User: What surface does this antibody Fv cover on its target, a putative transcriptional regulator from Cyanophyceae?

Target: MPVTEPLSTAILVKEIRKRLGLTQVQFAQVLGVSFQSVNRWERSKTKPLPIVLKLLEVMVREMGENGSDLLAKYFVNQY

Starting Fv: VH: QVQLVQSGAEVKKPGASVKVSCKAFGYNITDYAMHWVRQAPGQGLEWVGWIYPNNGDTNYAQKFQGRVTMTRDTSISTAYMELSRLRSDDTAVYYCARLLFFGVLSDIWGQGTMVTVSS VL: DIQMTQSPSSVSASVGDRVTIACRASESFFNMLNWYQQRPGKAPQLLIYAASLLQSGVPSRFSGSGSGTDFTLTINSLQPEDFATYYCQQRDFDTYTFGGGTKLEIK

Here is the predicted structure of the unmutated complex.
């Protein structure tokens, strides 16, 4: 699924946050955004900015094997 | 109990290479990124780079680009850092670390490996 | 790579004092600023992540604040075990950077 789709993005954001063991408030603090932004992303109301998506990709890579499925599913290289 | 155990102290001459190992116990190194951090005697911490052990991807600090190689052997849960063309200012304690990832886990640091570069 | 400026380089204080340590980054990178404590002869330990969130098991006398490029670590009512070196740490997309450290010494 392309990461640009609203539903795909909502699932991705929620999975990253849950695997990191963070509340929406804590995740918002890590990202330097409002709690409402994270809440709206997870409810498929808005999408993260492209630079935030790039950060999420970095976070998923740093998870190693614990993020490998997310990396493969949401951040597929075009070949 | 989770721990990282590093190889023993090394004494090298300028121009040589050193390869430090870091074996993980109590978890599989493929679960999280592994970092290398060094500290020269009496000096601060300096990040060397990281490796993503699940696929072998690496990122190195600009200062070490071209001289450092990080690898792993997942079958024995061991990460490696090799530093080439050593010079005296590479003398430091080298740590491997599973650094806390955004509050998920406590940091785990190896005991450090002293690398001394002298003629 | 991000440059980190940490001040002061050292501070002398007494048990019970309040100490504030500053860290400035050359550029902003979200809220990903960490604080580490290193006791002599030991590896560093994480105290604070995301500028102000305390790591599990860290005493509440430690607090972090700041955003953007300017951050502070505050230690209220210093205890004997708090005399150590403190490092801030930030990142960009590719790399990590530690500050130069602040040595907290007993007066």
């Amino acid at each position: 699924m392309p990461v640009t789709e609203p539903l795909s993005t909502a699932i991705l954001v929620k999975e990253i946050r849950k695997r990191l063991g963070l509340t929406q408030v804590q995740f918002a603090q890590v990202l330097g955004v409002s709690f409402q932004s994270v809440n709206r992303w997870e409810r498929s109301k808005t999408k993260p900015l492209p630079i935030v998506l790039k950060l999420l990709e970095v976070m998923v890579r740093e998870m190693g094997e614990n993020g490998s499925d997310l990396l493969a599913k949401y951040f597929v290289n075009q070949y | 109990q989770v721990q990282l155990v590093q190889s023993g102290a090394e004494v090298k001459k300028p121009g040589a290479s050193v390869k430090v190992s870091c074996k993980a116990f109590g978890y599989n190194i493929t679960d999280y990124a592994m970092h290398w951090v060094r500290q020269a005697p009496g000096q601060g911490l300096e990040w060397v780079g990281w490796i993503y052990p699940n696929n072998g991807d690496t990122n190195y600090a600009q200062k070490f680009q071209g001289r450092v190689t990080m690898t792993r052997d997942t079958s024995i849960s061991t990460a490696y850092m090799e530093l080439s063309r050593l010079r005296s200012d590479d003398t430091a304690v080298y740590y491997c670390a599973r650094l806390l990832f955004f509050g998920v886990l406590s940091d785990i640091w190896g005991q450090g490996t002293m690398v001394t570069v002298s003629s | 790579d991000i440059q980190m400026t940490q001040s002061p380089s050292s501070v002398s204080a007494s048990v019970g004092d309040r100490v504030t340590i500053a860290c400035r980054a050359s550029e902003s990178f979200f809220n990903m600023l960490n604080w580490y404590q290193q006791r002599p002869g030991k590896a560093p330990q994480l105290l604070i992540y995301a500028a102000s969130l305390l790591q599990s098991g860290v005493p509440s006398r430690f607090s972090g604040s700041g955003s953007g490029t300017d951050f502070t670590l505050t230690i209220n009512s210093l205890q004997p075990e708090d005399f150590a070196t403190y490092y801030c740490q930030q990142r960009d997309f590719d790399t990590y950077t530690f500050g130069g450290g602040t040595k907290l010494e007993i007066k």

Advisor: It covers a mostly helical face, where hydrophobic L20, V30, L31, I51 and L55 lie alongside polar Q29 and acidic E62 and E65. Binder residues carry H: or L: for the heavy or light chain, target residues have no prefix, and numbering is sequential along each chain. All structures and binding effects here are computed, not measured.

User: What does H:D31->S do?

Advisor: The aspartate in CDR-H1 only grazes M63 through N66. The predicted effect is positive, and this variant becomes the incumbent, the design to beat. Serine makes a backbone-to-backbone hydrogen bond with G64, and H:Y52 also settles against G64. Removing a negative charge near E65 probably helps.

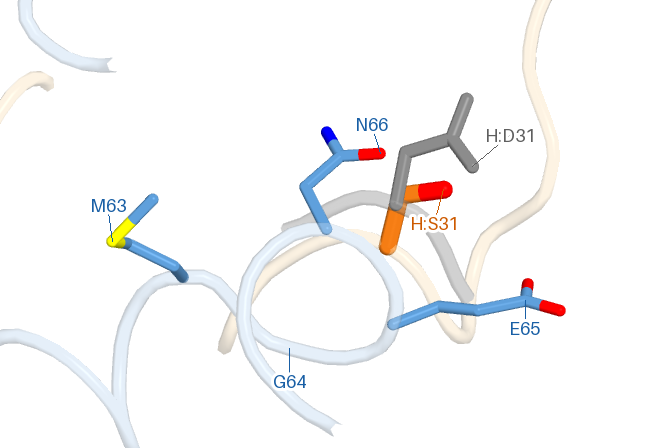
H:D31->S beside M63 through N66, with the old side chain gray, the new one orange and target residues blue. In every panel, a dashed line is a polar contact in that particular model; the description keeps to bonds found in a majority of the models.

User: And H:S31->R at the same position?

Advisor: This replaces the serine bonded to G64. Computed binding is about unchanged, so serine stays. Arginine rests against E65, while hydrogen bonds from H:Y32 to N66 and L:N31 to V30 disappear. Avoiding an acid here may matter more than adding a base.

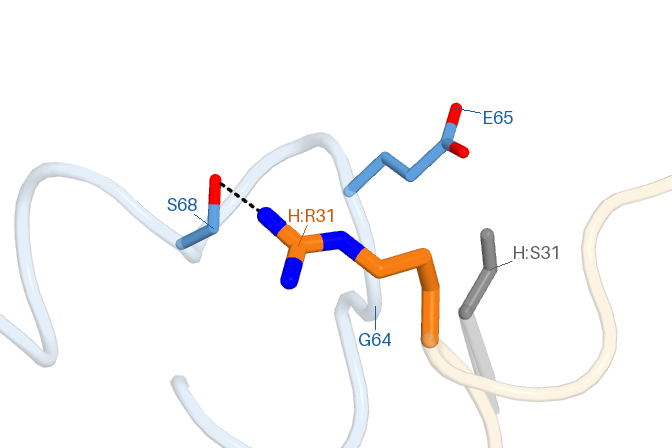
H:S31->R near G64 and E65, with the old binder overlaid on the new pose.

User: How does L:R91->Y fare?

Advisor: This CDR-L3 arginine forms a salt bridge with E62. The variant ranks far worse than the incumbent. Tyrosine merely brushes V58, and the binder shifts. New heavy-chain contacts appear, but they seem a poor substitute for pairing the charge on E62.

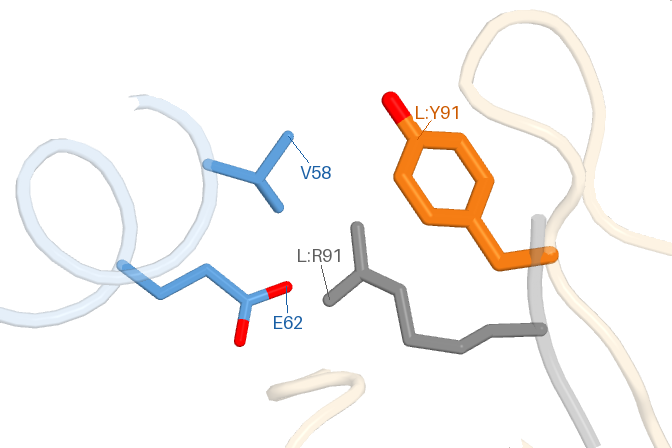
L:R91->Y with V58 and E62.

User: What about L:A50->L?

Advisor: The CDR-L2 alanine sits against Q29 and V30, with a backbone hydrogen bond to Q29. Computed binding goes down. Leucine keeps only the V30 contact, suggesting that a larger side chain prevents the close approach to Q29.

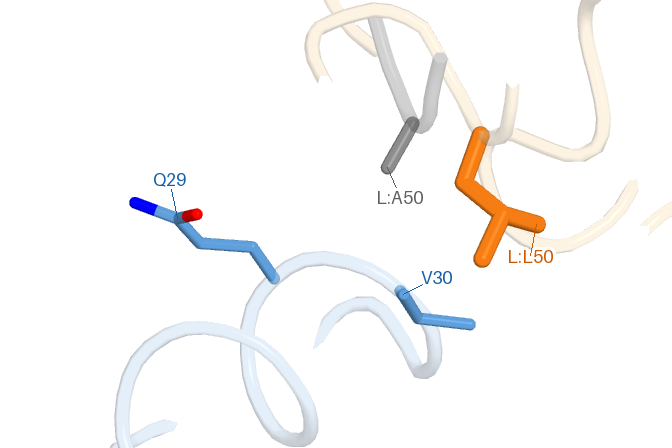
L:A50->L with Q29 and V30.

User: What happens with H:D57->M/H:F102->P/L:Y96->I?

Advisor: H:D57 in CDR-H2 has no stable contact, H:F102 in CDR-H3 lies against L20 and M59, and L:Y96 in CDR-L3 hydrogen-bonds to E62. The predicted effect is negative. Methionine skims Y79, and neither proline nor isoleucine engages the target consistently. Losing the E62 bond is a plausible cause, but the mutations' effects cannot be separated here.

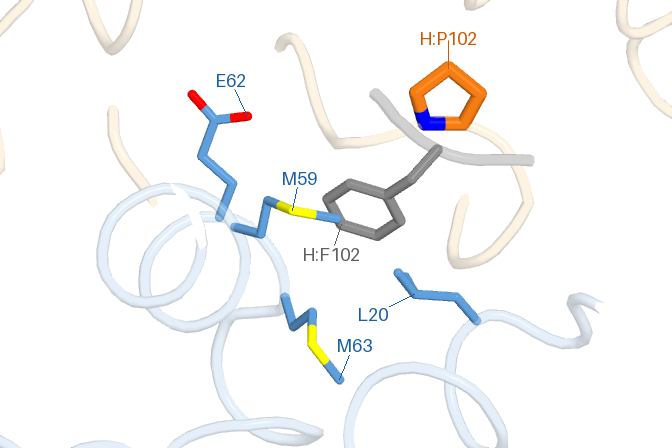
H:F102->P with L20, M59, E62 and M63.

User: And H:N28->T/H:F101->Y/H:F102->P?

Advisor: H:N28 in CDR-H1 hydrogen-bonds to E65. In CDR-H3, H:F101 contacts M59, and H:F102 contacts L20 and M59. This variant ranks better and becomes the incumbent. Threonine hardly reaches E65, but tyrosine meets L20 and proline nestles among L20, M59, E62 and M63. H:W50, H:L99 and L:Y96 also close around E62. That snugger fit may outweigh the hydrogen bonds lost, though no single mutation can take credit from this comparison.

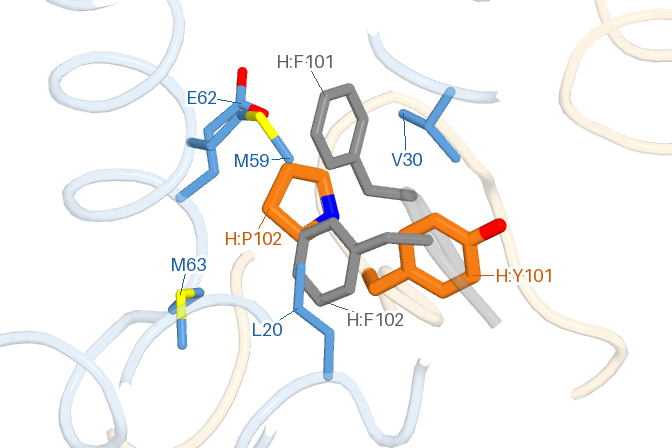
H:F101->Y/H:F102->P near L20, M59, E62 and M63, with the old binder overlaid on the new pose.

User: What does the reversal H:P102->F do by itself?

Advisor: It removes the proline touching L20, M59, E62 and M63. Computed binding goes down, so proline stays. Phenylalanine reaches L20, V30 and M59, but H:W50 and H:L99 lose their hold on E62. Proline therefore contributes in this background, perhaps by shaping the loop. Its lack of contacts in the earlier combination suggests that it depends on its neighbours.

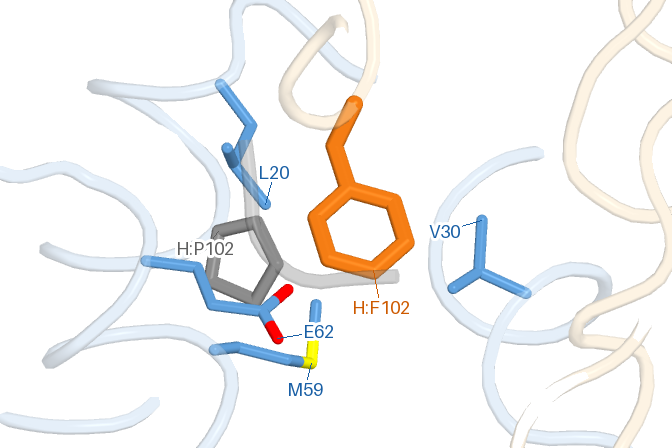
H:P102->F near L20, V30, M59 and E62, with the old binder overlaid on the new pose.

User: How about H:S31->D/H:Y32->F/L:L53->G?

Advisor: In the incumbent, H:S31 lightly touches M63 through N66, H:Y32 grazes M63, and L:L53 in CDR-L2 leans on Q26 and Q29. The predicted effect is strongly negative. All the replacements make only glancing contacts, and CDR-H3 loses some packing against L20 and M63. The restored acid and the missing leucine side chain may both contribute.

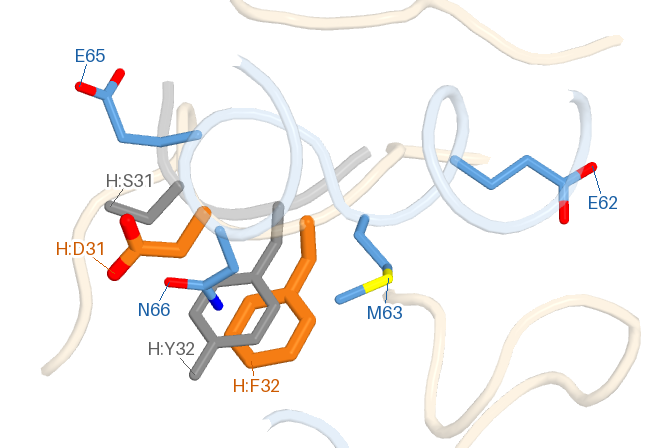
H:S31->D/H:Y32->F with E62, M63, E65 and N66.

User: What comes of H:L105->Y?

Advisor: This CDR-H3 leucine has no lasting contact with the target. Computed binding goes up, making this variant the incumbent. Tyrosine has no lasting contact either. H:Y32 gains packing against G64, while H:T30 loses its bonds to E65 and H:W50 leaves E62. These contacts do not explain the gain.

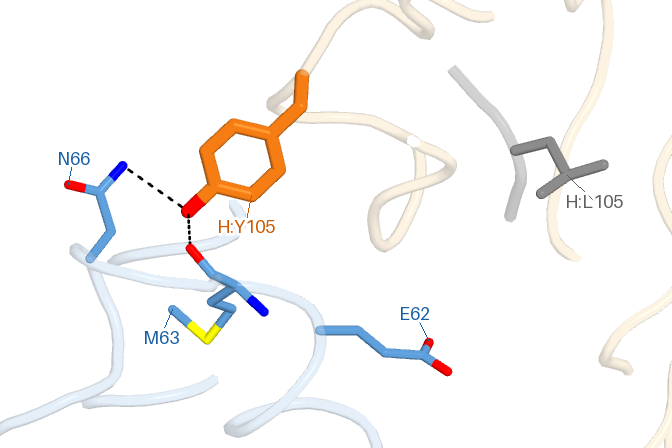
H:L105->Y with E62, M63 and N66, with the old binder overlaid on the new pose.

User: And H:P53->T/H:L100->Y/L:M32->L?

Advisor: H:P53 in CDR-H2 and H:L100 in CDR-H3 make no consistent contact, while L:M32 in CDR-L1 rests on L55. The combination ranks far worse. The new heavy-chain residues stay off the target, and the leucine touches V30 and L55. Nearby, L:F29 loses L55 and L:N31 loses its backbone bond to V30, so a disturbed CDR-L1 may be part of the cause.

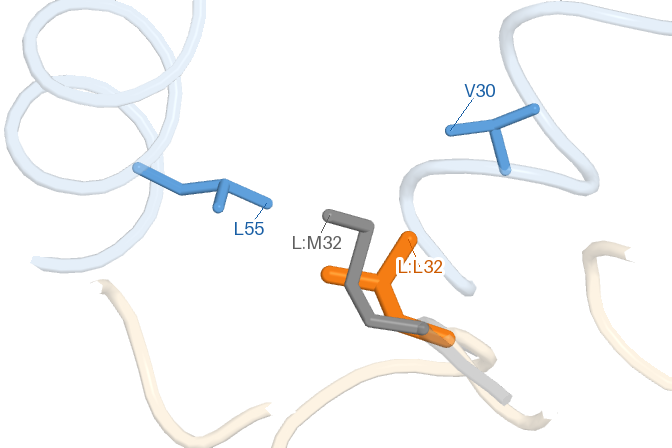
L:M32->L with V30 and L55.

User: What does L:M32->L do alone?

Advisor: Only the methionine against L55 changes. Computed binding goes down sharply. No reliable bound arrangement emerges, so new contacts cannot be described. Flexible, unbranched methionine may fit where branched leucine does not.

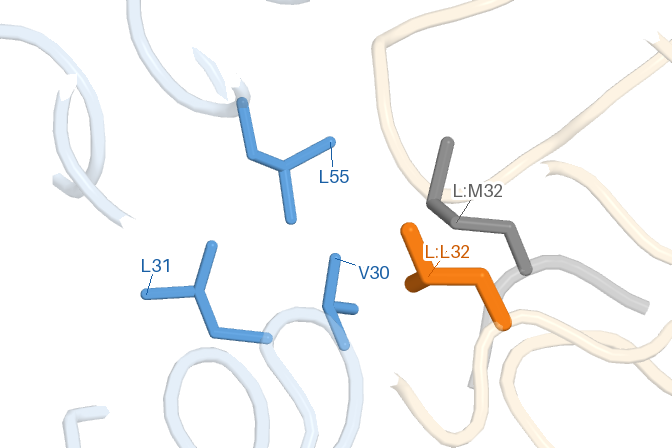
L:M32->L with V30, L31 and L55.

User: And H:L100->Y alone?

Advisor: The leucine has no stable partner on the target. The predicted effect is strongly negative here too. Tyrosine finds no partner, and the modest contact changes elsewhere do not account for the drop. Its bulk might disrupt the Fv's own packing. Either this mutation or L:M32->L is thus enough for a large predicted loss.

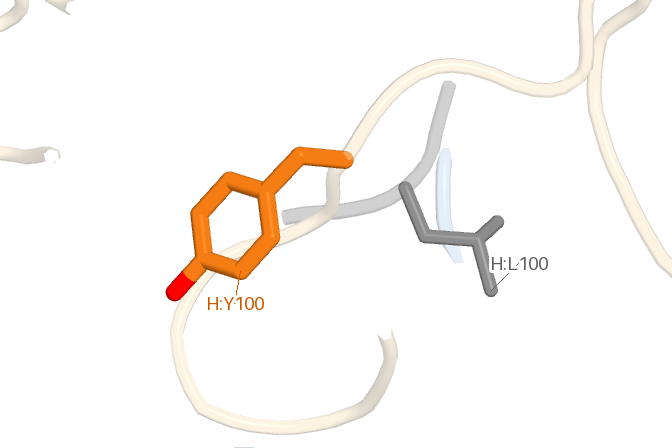
H:L100->Y, with the old binder overlaid on the new pose and no target residue close enough to draw.

User: How does H:S106->L compare?

Advisor: This CDR-H3 serine does not steadily engage the target. The variant ranks about level with the incumbent, which stays. Leucine also makes no steady contact, and although CDR-H1 and CDR-H2 contacts rearrange, the position seems to tolerate the extra bulk.

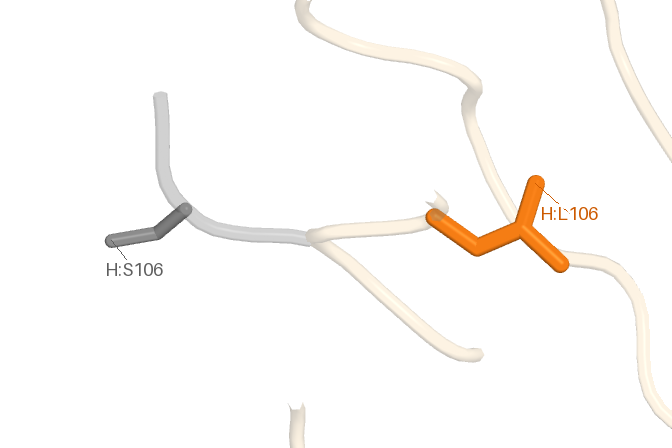
H:S106->L, with the old binder overlaid on the new pose and no target residue within drawing range.

User: What about L:N31->R/L:Y49->F/L:F93->L?

Advisor: L:N31 in CDR-L1 hydrogen-bonds to the backbones of Q29 and V30, framework residue L:Y49 brushes L22, and L:F93 in CDR-L3 covers I51, K54, L55 and V58. Computed binding goes down steeply. The binder's placement is too uncertain to assign contacts. Losing the asparagine's bonding or the broad aromatic cover could be responsible, but neither is isolated.

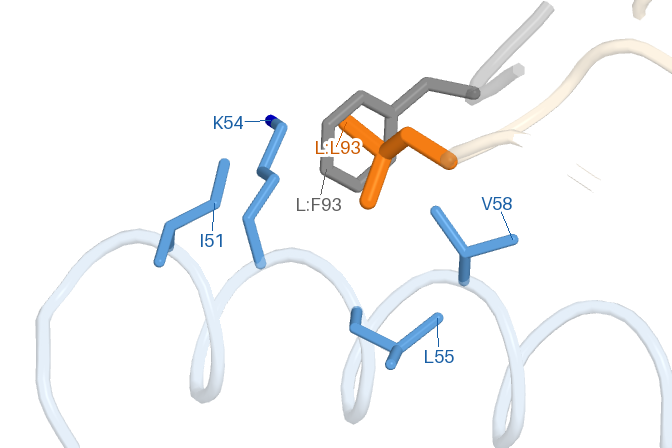
L:F93->L with I51, K54, L55 and V58.

User: What is the effect of H:I29->F?

Advisor: This CDR-H1 isoleucine makes no sustained target contact. The variant ranks far worse. Phenylalanine makes none either, while H:Y32 loses G64 and L:L53 loses Q26. The cause is probably indirect, perhaps a large ring crowding the loop's interior.

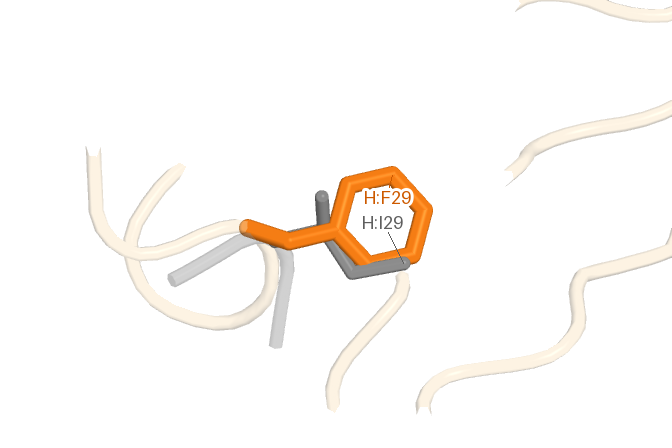
H:I29->F, with the old binder overlaid on the new pose and no target residue near enough to show.

User: Which design is best overall?

Advisor: The incumbent carrying H:N28->T/H:D31->S/H:F101->Y/H:F102->P/H:L105->Y, with its light chain unchanged. It ranks far better than the start, and its interface is predicted with moderate confidence.

Final Fv: VH: QVQLVQSGAEVKKPGASVKVSCKAFGYTITSYAMHWVRQAPGQGLEWVGWIYPNNGDTNYAQKFQGRVTMTRDTSISTAYMELSRLRSDDTAVYYCARLLYPGVYSDIWGQGTMVTVSS VL: DIQMTQSPSSVSASVGDRVTIACRASESFFNMLNWYQQRPGKAPQLLIYAASLLQSGVPSRFSGSGSGTDFTLTINSLQPEDFATYYCQQRDFDTYTFGGGTKLEIK

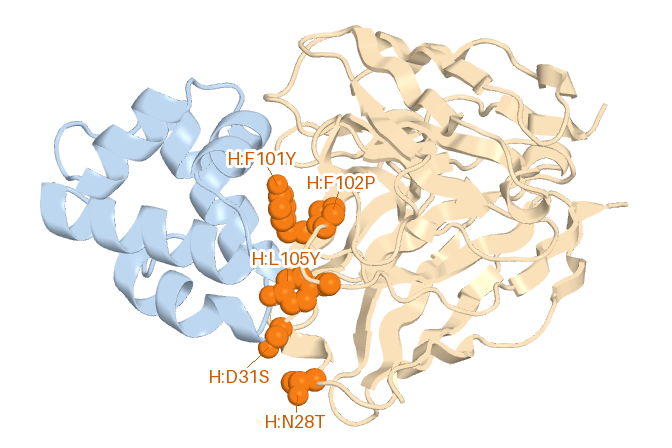
The final complex, with the target pale blue, the binder pale orange and side chains that differ from the start as orange spheres.

User: What does this target want from a binder?

Advisor: The predictions favor an interface carried largely by the light chain. Aromatic L:F29, L:F30 and L:F93, with flexible L:M32, cover the hydrophobic patch around L55. E62 takes a positive charge from L:R91 and a hydrogen bond from L:Y96. Around Q29 and V30, polar L:N31 and L:S52 supply hydrogen bonds, while small L:A50 and aliphatic L:L53 provide packing.

On the heavy chain, they favor a non-acidic residue at H:31 near E65, proline at H:102 in the company of H:Y101 against L20, and tyrosine at H:105 for reasons that remain unclear. They argue against giving up the E62 salt bridge, putting leucine at L:32 or L:50, and placing aromatic rings at H:29 or H:100, even though those heavy-chain positions make no steady contact with the target.